Interviewer: The starting design is a 77-residue minibinder: STLKEELKLLADAIFKVLDRAEKLVLQPDASEKKIDALKDESIRIHIEKFPLISKERISAGVQNVRDGAIAKLRAKQ

Its target is a Nocardioides protein containing a methylated-DNA-[protein]-cysteine S-methyltransferase DNA binding domain: MPTDTVPNLARQAEQILVAIARESVDPITYGELAERLTPEGQRAVPARQIGKVIVEMRDRRGTWSWTPFLTAWVVNADTGEPGEGYFVNGVGDAAAVRAKTHERLVGGIYEA

A model of the two together, with the target as the first chain:
């Protein structure tokens, strides 16, 4: 089966990441996100696709004005930091972004 | 100040810009022009405030906030 389109994967990733962000400030890896986006019994979503998914979430703004902040939750296993698809270079420290976004989700400021 | 420290302060600043943009969207006289003015002001201020962070990175962060606010405003109209 062909892999889903980047926009469809981005919508799925948005839902996965908001659920994680509501529960915890702890990130997941690129591989874990790829696994969650991969349908049962199908080829893993390639790492290149995950980078495109993160850029799509950033550029298309997703469901919420704060959707781009959810990309702070996706990190390289080796470094614990986000890669090029995260806008940390433009919005600052990823852990700080996760803490603030989580707080706003828990406190009801961000409604999902 | 270190780069790490500036990045933490930039995160605070970006969330404040987001809050201001969202308040503008909620005003009865909301407009794209006002949101773009906030973006331009925010880019200018934060480039000066954060010399260890490239202009391009700061501009991208504020532009993301601007784009989200514009999308929200258009959805209301």
């Amino acid at each position: 089966m062909p892999t889903d389109t980047v926009p469809n994967l981005a919508r799925q990733a948005e839902q996965i990441l908001v659920a994680i962000a509501r529960e915890s400030v702890d990130p997941i890896t690129y591989g874990e996100l790829a696994e969650r986006l991969t349908p049962e019994g199908q080829r893993a979503v390639p790492a290149r696709q995950i980078g495109k998914v993160i850029v799509e979430m950033r550029d298309r703004r997703g469901t919420w004005s704060w959707t781009p902040f959810l990309t702070a939750w996706v990190v390289n296993a080796d470094t614990g930091e986000p890669g090029e698809g995260y806008f940390v270079n433009g919005v600052g420290d990823a852990a700080a972004v996760r803490a603030k976004t989580h707080e706003r989700l828990v406190g009801g400021i961000y409604e999902a | 100040s270190t780069l790490k420290e500036e990045l933490k302060l930039l995160a605070d600043a970006i969330f404040k810009v987001l809050d201001r943009a969202e308040k503008l969207v909620l005003q009865p006289d909301a407009s794209e022009k006002k949101i773009d003015a906030l973006k331009d002001e925010s880019i200018r201020i934060h480039i000066e405030k954060f010399p260890l962070i490239s202009k391009e990175r700061i501009s991208a962060g504020v532009q993301n906030v601007r784009d989200g606010a514009i999308a929200k405003l258009r959805a209301k109209q």

How do they fit together?

Designer: Binder helix 1 makes most of the contacts. Its Leu7 and Leu10 lie along the target loop from Val91 to Asp93, its Ile14, Phe15 and Leu18 gather around target Phe69, and its Asp12 and Asp19 pair with target Lys100 and Arg104. All structures and outcomes here are computed, with no experiment confirming them.

Interviewer: What does the replacement Gly61 to Leu do, in binder helix 3?

Designer: Predicted affinity is much lower. Glycine only grazes target Gly90, and the leucine variant has no reliable placement. There may be too little room beside that loop for a branched side chain.

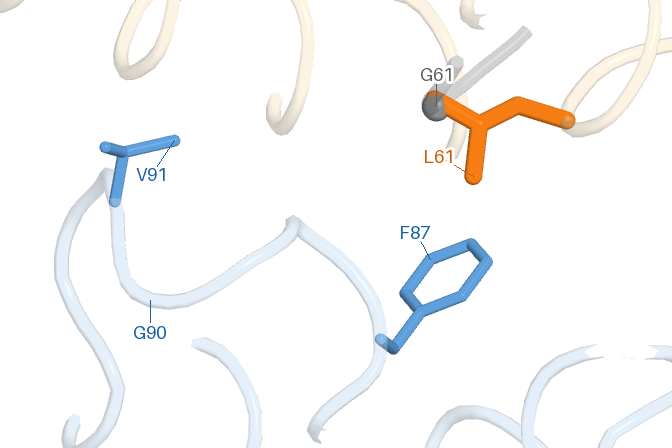
Gly61 to Leu, with the old residue gray, the new one orange, and target Phe87, Gly90 and Val91 blue. The close-ups each come from a single predicted structure, whose polar contacts are dashed; the text follows the consensus of the predictions, so the two can differ.

Interviewer: And Gly61 to Ser?

Designer: It scores below the start. Serine hydrogen bonds to the backbone of target Gly90, and binder Arg57 now rests against that residue too. These gains apparently do not repay the cost of fitting even a small side chain here.

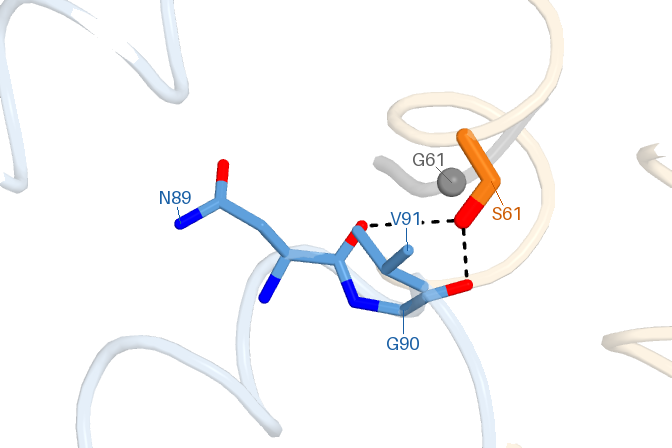
Gly61 to Ser, beside target Asn89, Gly90 and Val91.

Interviewer: What about Phe15 to Met, in helix 1?

Designer: Predicted affinity is essentially unchanged. Methionine keeps the ring's contacts with target Phe69, Lys100 and Arg104 and trades Val97 for Thr101 and Tyr110, while binder Leu18 reaches target Trp66. A flexible hydrophobic chain seems to fill this patch equally well. Without a gain, the start remains the template, the design on which the next round builds.

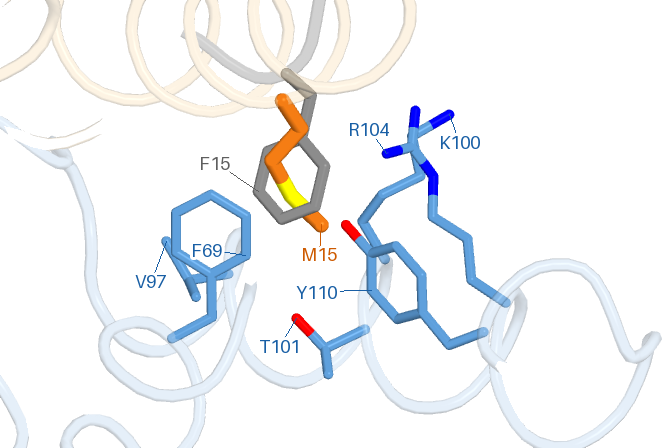
Phe15 to Met, among target Phe69, Val97, Lys100, Thr101, Arg104 and Tyr110.

Interviewer: Suppose Leu18 to Tyr, Glu22 to Arg and Gly61 to Ala come together?

Designer: The calculation disfavors them. In the template, binder Leu18 touches target Phe69 and Tyr110, and binder Glu22 hydrogen bonds to target Ser65. The variant's position is uncertain, so the larger ring, the reversed charge and the added methyl all remain possible causes.

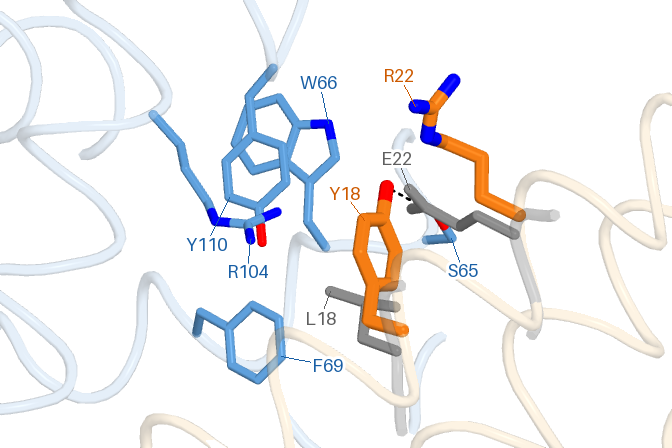
Leu18 to Tyr and Glu22 to Arg, near target Ser65, Phe69, Arg104 and Tyr110.

Interviewer: How does Gly61 to Arg fare?

Designer: It is predicted to bind far more weakly. No dependable complex emerges with this long, charged chain replacing the glycine beside target Gly90. With leucine and serine, that suggests a tight approach where larger side chains cost more.

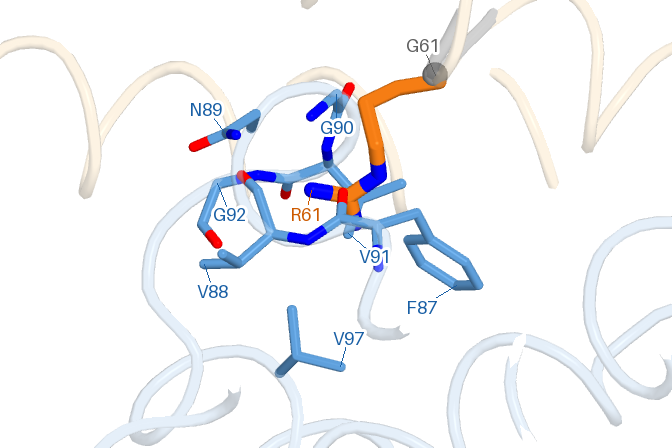
Gly61 to Arg, overlaid on the template's pose, near target Phe87 through Gly92.

Interviewer: And Asp12 to Glu, Gly61 to Gln and Ala71 to Val?

Designer: That round scores far below the template. It lengthens the acid paired with target Lys100 and enlarges helix 3 residues that skim target Gly90 and Arg61. The new contacts are unresolved. Glutamine is a plausible culprit given the other Gly61 replacements, but it is not isolated.

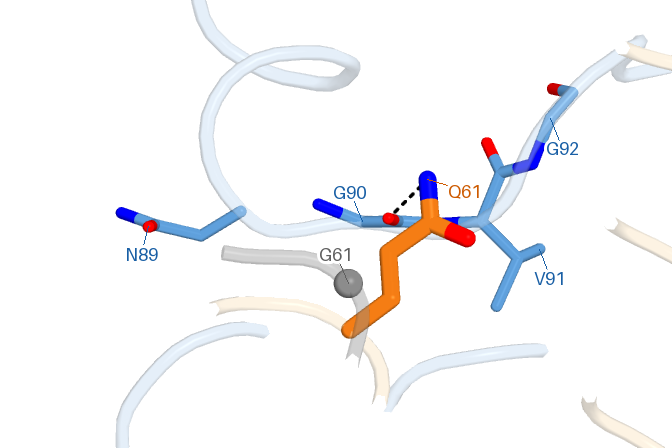
Gly61 to Gln, beside target Asn89 through Gly92.

Interviewer: What happens with Leu10 to His, in helix 1?

Designer: Predicted affinity is lower. Leucine lies against target Val91 and Gly92, whereas the histidine variant cannot be placed with confidence. A polar ring probably covers that nonpolar spot less well.

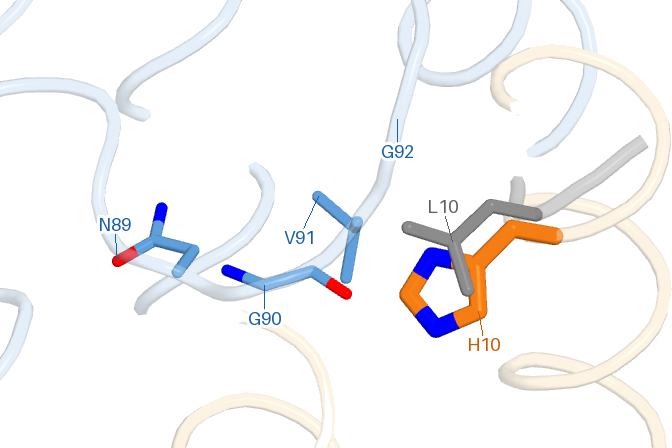
Leu10 to His, beside target Gly90, Val91 and Gly92.

Interviewer: What of Phe15 to Leu, Leu18 to Ile and Glu22 to Tyr?

Designer: They are strongly disfavored by the calculation. Along one face of helix 1, they reshape the side chains meeting target Phe69 and remove the acid bonded to target Ser65. Poorer hydrophobic fit is possible, but there is no trustworthy structure to show it.

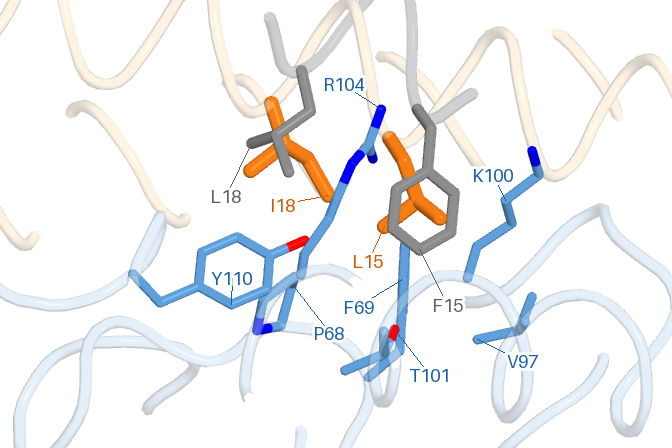
Phe15 to Leu and Leu18 to Ile, near target Phe69, Val97, Arg104 and Tyr110.

Interviewer: And Leu10 to Met, Phe15 to Asp and Leu18 to Phe?

Designer: Much weaker binding is predicted. All three original residues make hydrophobic contacts, and the variant finds no convincing arrangement. Burying aspartate against target Phe69 and Val97 should be costly, though the other replacements may contribute.

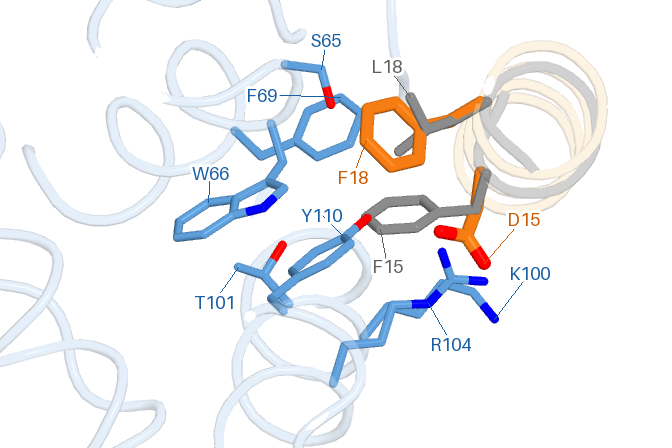
Phe15 to Asp and Leu18 to Phe, overlaid on the template's pose, near target Trp66, Phe69, Lys100 and Arg104.

Interviewer: How about Ala11 to Ile, Phe15 to Leu and Asp19 to Gln?

Designer: Predicted affinity falls sharply. Binder Ala11 sits just within reach of target Val91 through Asp93, Ala96 and Val97, so isoleucine may crowd them. The round also removes an aromatic ring and the charge paired with target Arg104. With the geometry unsettled, these effects cannot be separated.

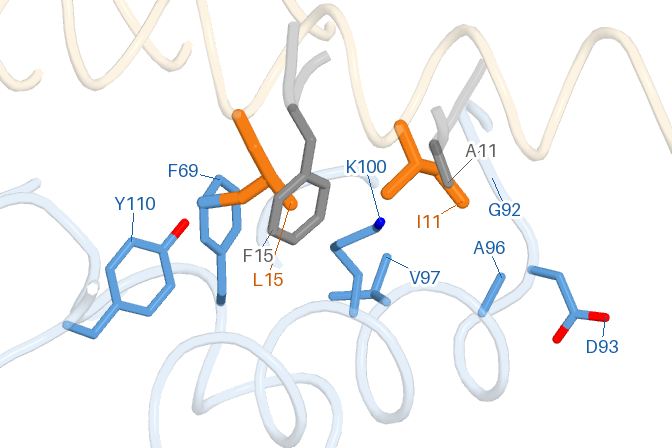
Phe15 to Leu and Ala11 to Ile, near target Phe69, Gly92, Ala96 and Val97.

Interviewer: And Asp19 to Gln, Ile53 to Arg and Ala71 to Lys?

Designer: This scores far below the template, which is still the start. Binder Ile53, in a loop, has no lasting target contact, and binder Ala71 only brushes target Arg61. Losing the salt bridge to target Arg104 could matter, but the variant has no clear placement and no replacement is isolated.

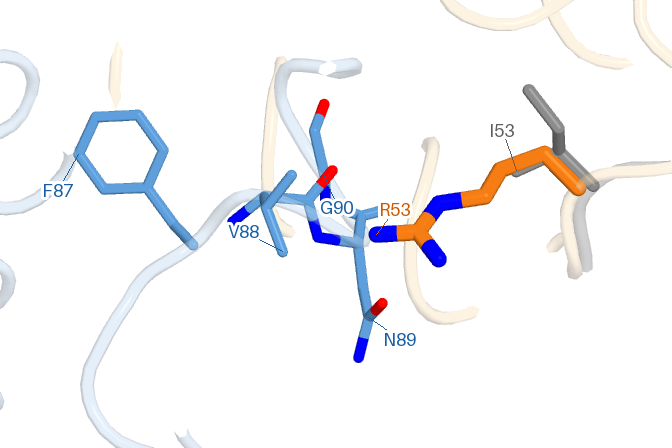
Ile53 to Arg, overlaid on the template's pose, near target Phe87 through Gly90.

Interviewer: What does Arg57 to Ser do, in helix 3?

Designer: It is predicted to bind much more tightly and becomes the template. Arginine merely skims target Asn89 and Gly90, while serine hydrogen bonds to the backbone of target Phe87. A short polar side chain may let the helix settle against this loop. The gain comes despite binder Glu22 losing its bond to target Ser65.

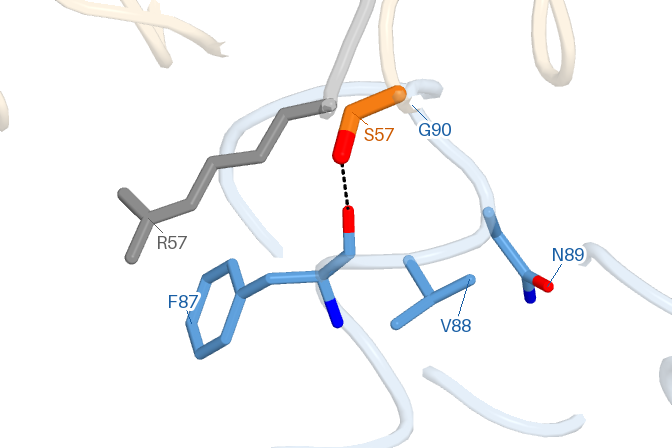
Arg57 to Ser, beside target Phe87, Val88, Asn89 and Gly90.

Interviewer: On that template, what about Leu10 to Glu?

Designer: The calculation strongly disfavors it. Leucine's contact with target Val91 and Gly92 gives way to an ill-defined complex. As with histidine, polarity seems unwelcome here, and a full charge more so.

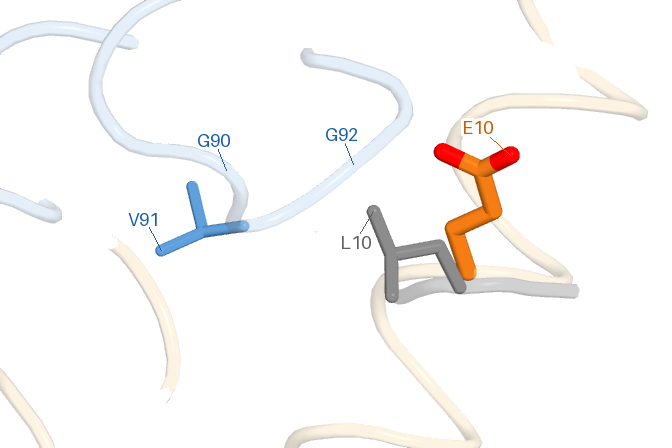
Leu10 to Glu, overlaid on the template's pose, beside target Gly90, Val91 and Gly92.

Interviewer: And Phe15 to Trp?

Designer: It scores below the template. Tryptophan keeps target Phe69, Lys100 and Arg104, leaves Val97, reaches Trp66 and hydrogen bonds to Thr101. Binder Leu7 and Ala11 gain contacts too. However, binder Ser57 and Gly61 lose hydrogen bonds to target Phe87 and Asn89, and binder Lys4 loses a salt bridge to target Glu81. The larger ring may shift the binder off the loop.

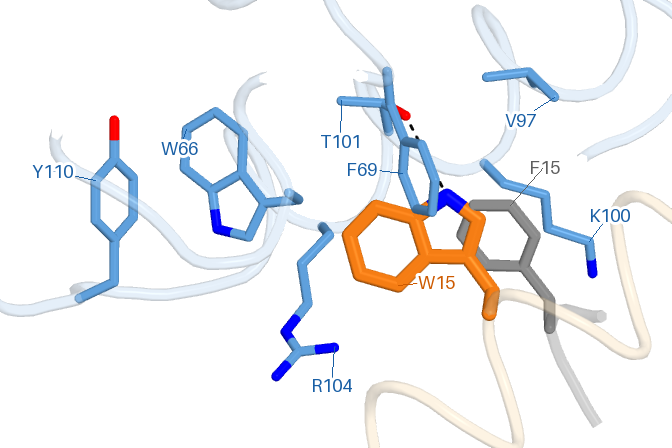
Phe15 to Trp, among target Trp66, Phe69, Lys100, Thr101 and Arg104.

Interviewer: What follows from Lys8 to Tyr, in helix 1?

Designer: It scores about level with the template and is not kept. The side chain's contact moves from target Asp93 to Ala96. Binder Lys4 and Ser57 again lose those bonds, this time without a net penalty, so the serine's hydrogen bond may be only part of its advantage over arginine.

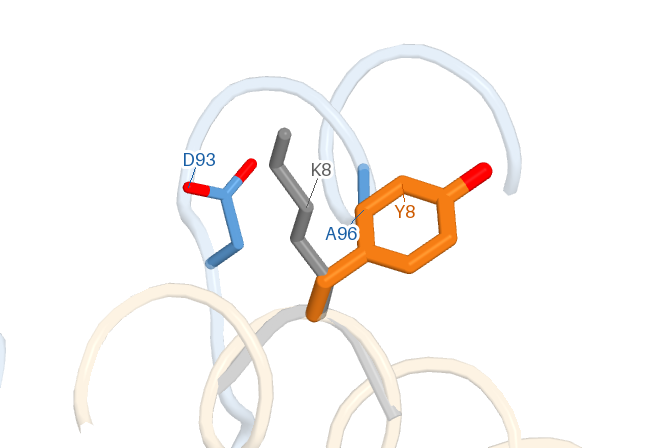
Lys8 to Tyr, beside target Asp93 and Ala96.

Interviewer: And Ile14 to Phe, on the same helix?

Designer: Predicted affinity is far lower. Isoleucine touches target Val91 in this template, and phenylalanine adds target Phe69. Binder Asn64 gains a hydrogen bond to the backbone of target Arg58, while binder Lys4 loses its salt bridge. These contacts do not explain so large a drop.

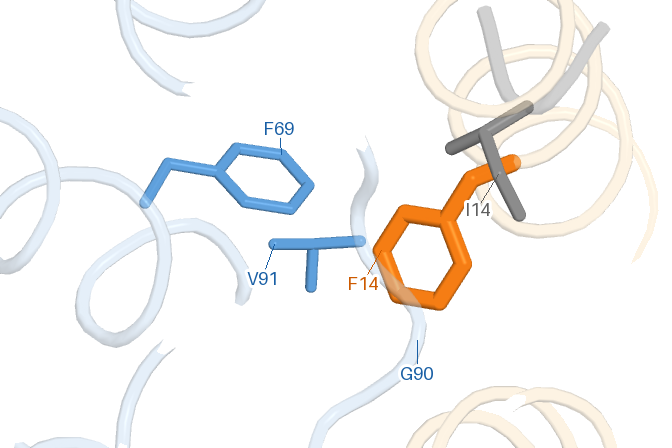
Ile14 to Phe, near target Phe69, Gly90 and Val91.

Interviewer: How do Leu7 to Arg, Ile45 to Glu and Ala71 to Arg fare together?

Designer: They are favored by the calculation, and all three enter the template. Binder Arg7 preserves leucine's contacts with target Phe87, Gly92 and Asp93, including the backbone hydrogen bond to Asp93. Binder position 45, in helix 2, has no persistent target contact either way. Binder Arg71 newly bonds to the backbone of target Thr63, and binder Asn64 and Asp67 meet target Arg60. Helix 3 may be better anchored, but no single replacement can take the credit.

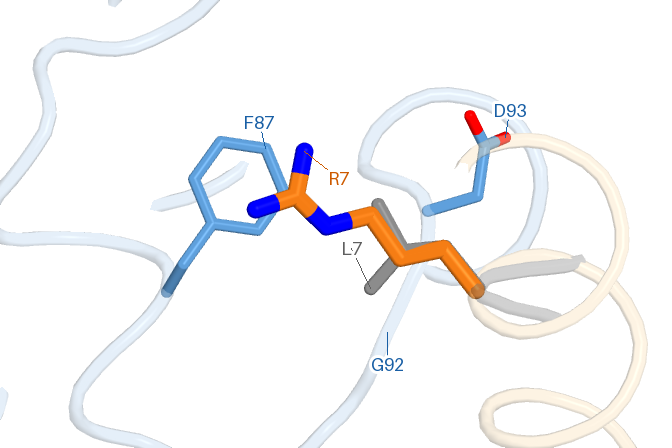
Leu7 to Arg, beside target Phe87, Gly92 and Asp93.

Interviewer: What about Asn64 to Ile, in helix 3?

Designer: Predicted affinity is higher, and the replacement is kept. Asparagine touches target Arg60 and Pro68, and isoleucine extends that to target Phe69 and Asn89. A branched hydrophobic chain probably suits the proline and aromatic ring better than an amide does. Binder Arg71 also settles against target Ser65, although binder Asp12 loses its salt bridge to target Lys100 and binder Leu18 leaves target Phe69.

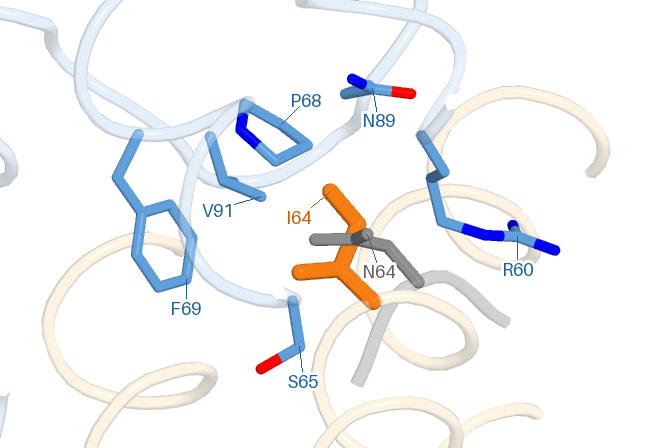
Asn64 to Ile, among target Arg60, Pro68, Phe69 and Asn89.

Interviewer: Which design comes out best overall?

Designer: The one carrying Leu7 to Arg, Ile45 to Glu, Arg57 to Ser, Asn64 to Ile and Ala71 to Arg. It scores far above the start, with a confidently predicted interface: STLKEERKLLADAIFKVLDRAEKLVLQPDASEKKIDALKDESIREHIEKFPLISKESISAGVQIVRDGAIRKLRAKQ

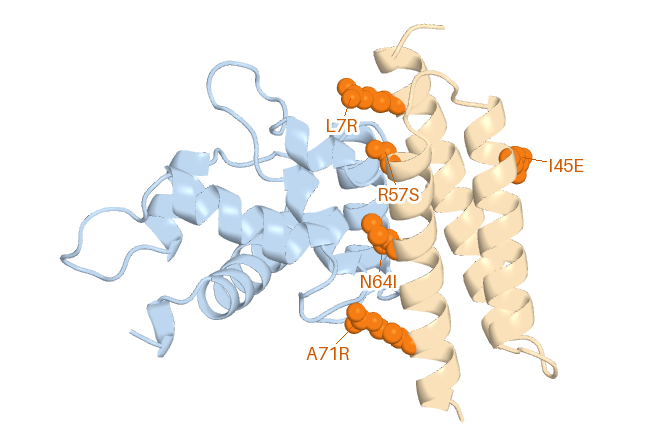
The final complex, with the target pale blue, the binder pale orange and side chains that differ from the start as orange spheres.

Interviewer: What does this target want from a binder?

Designer: The predictions favor two helices fitted closely around the target's Phe87 to Asp93 loop and its Phe69 patch. On binder helix 1, that means leucine at 10 and isoleucine at 14 against target Val91, and phenylalanine or methionine at 15 against target Phe69. Binder position 7 bonds through its backbone to target Asp93 as either leucine or arginine. Binder Leu18, Asp19 and Glu22 meet target Arg104, the acids through salt bridges, though their individual worth is untested.

On binder helix 3, the predictions favor a small serine at 57 against the loop's backbone, glycine at 61 and hydrophobic isoleucine at 64. Arginine at 71 reaches target Thr63 as part of a favored combination. They disfavor adding a side chain at 61, polar or charged residues at 10, phenylalanine at 14 and tryptophan at 15, even where the replacement brings new contacts.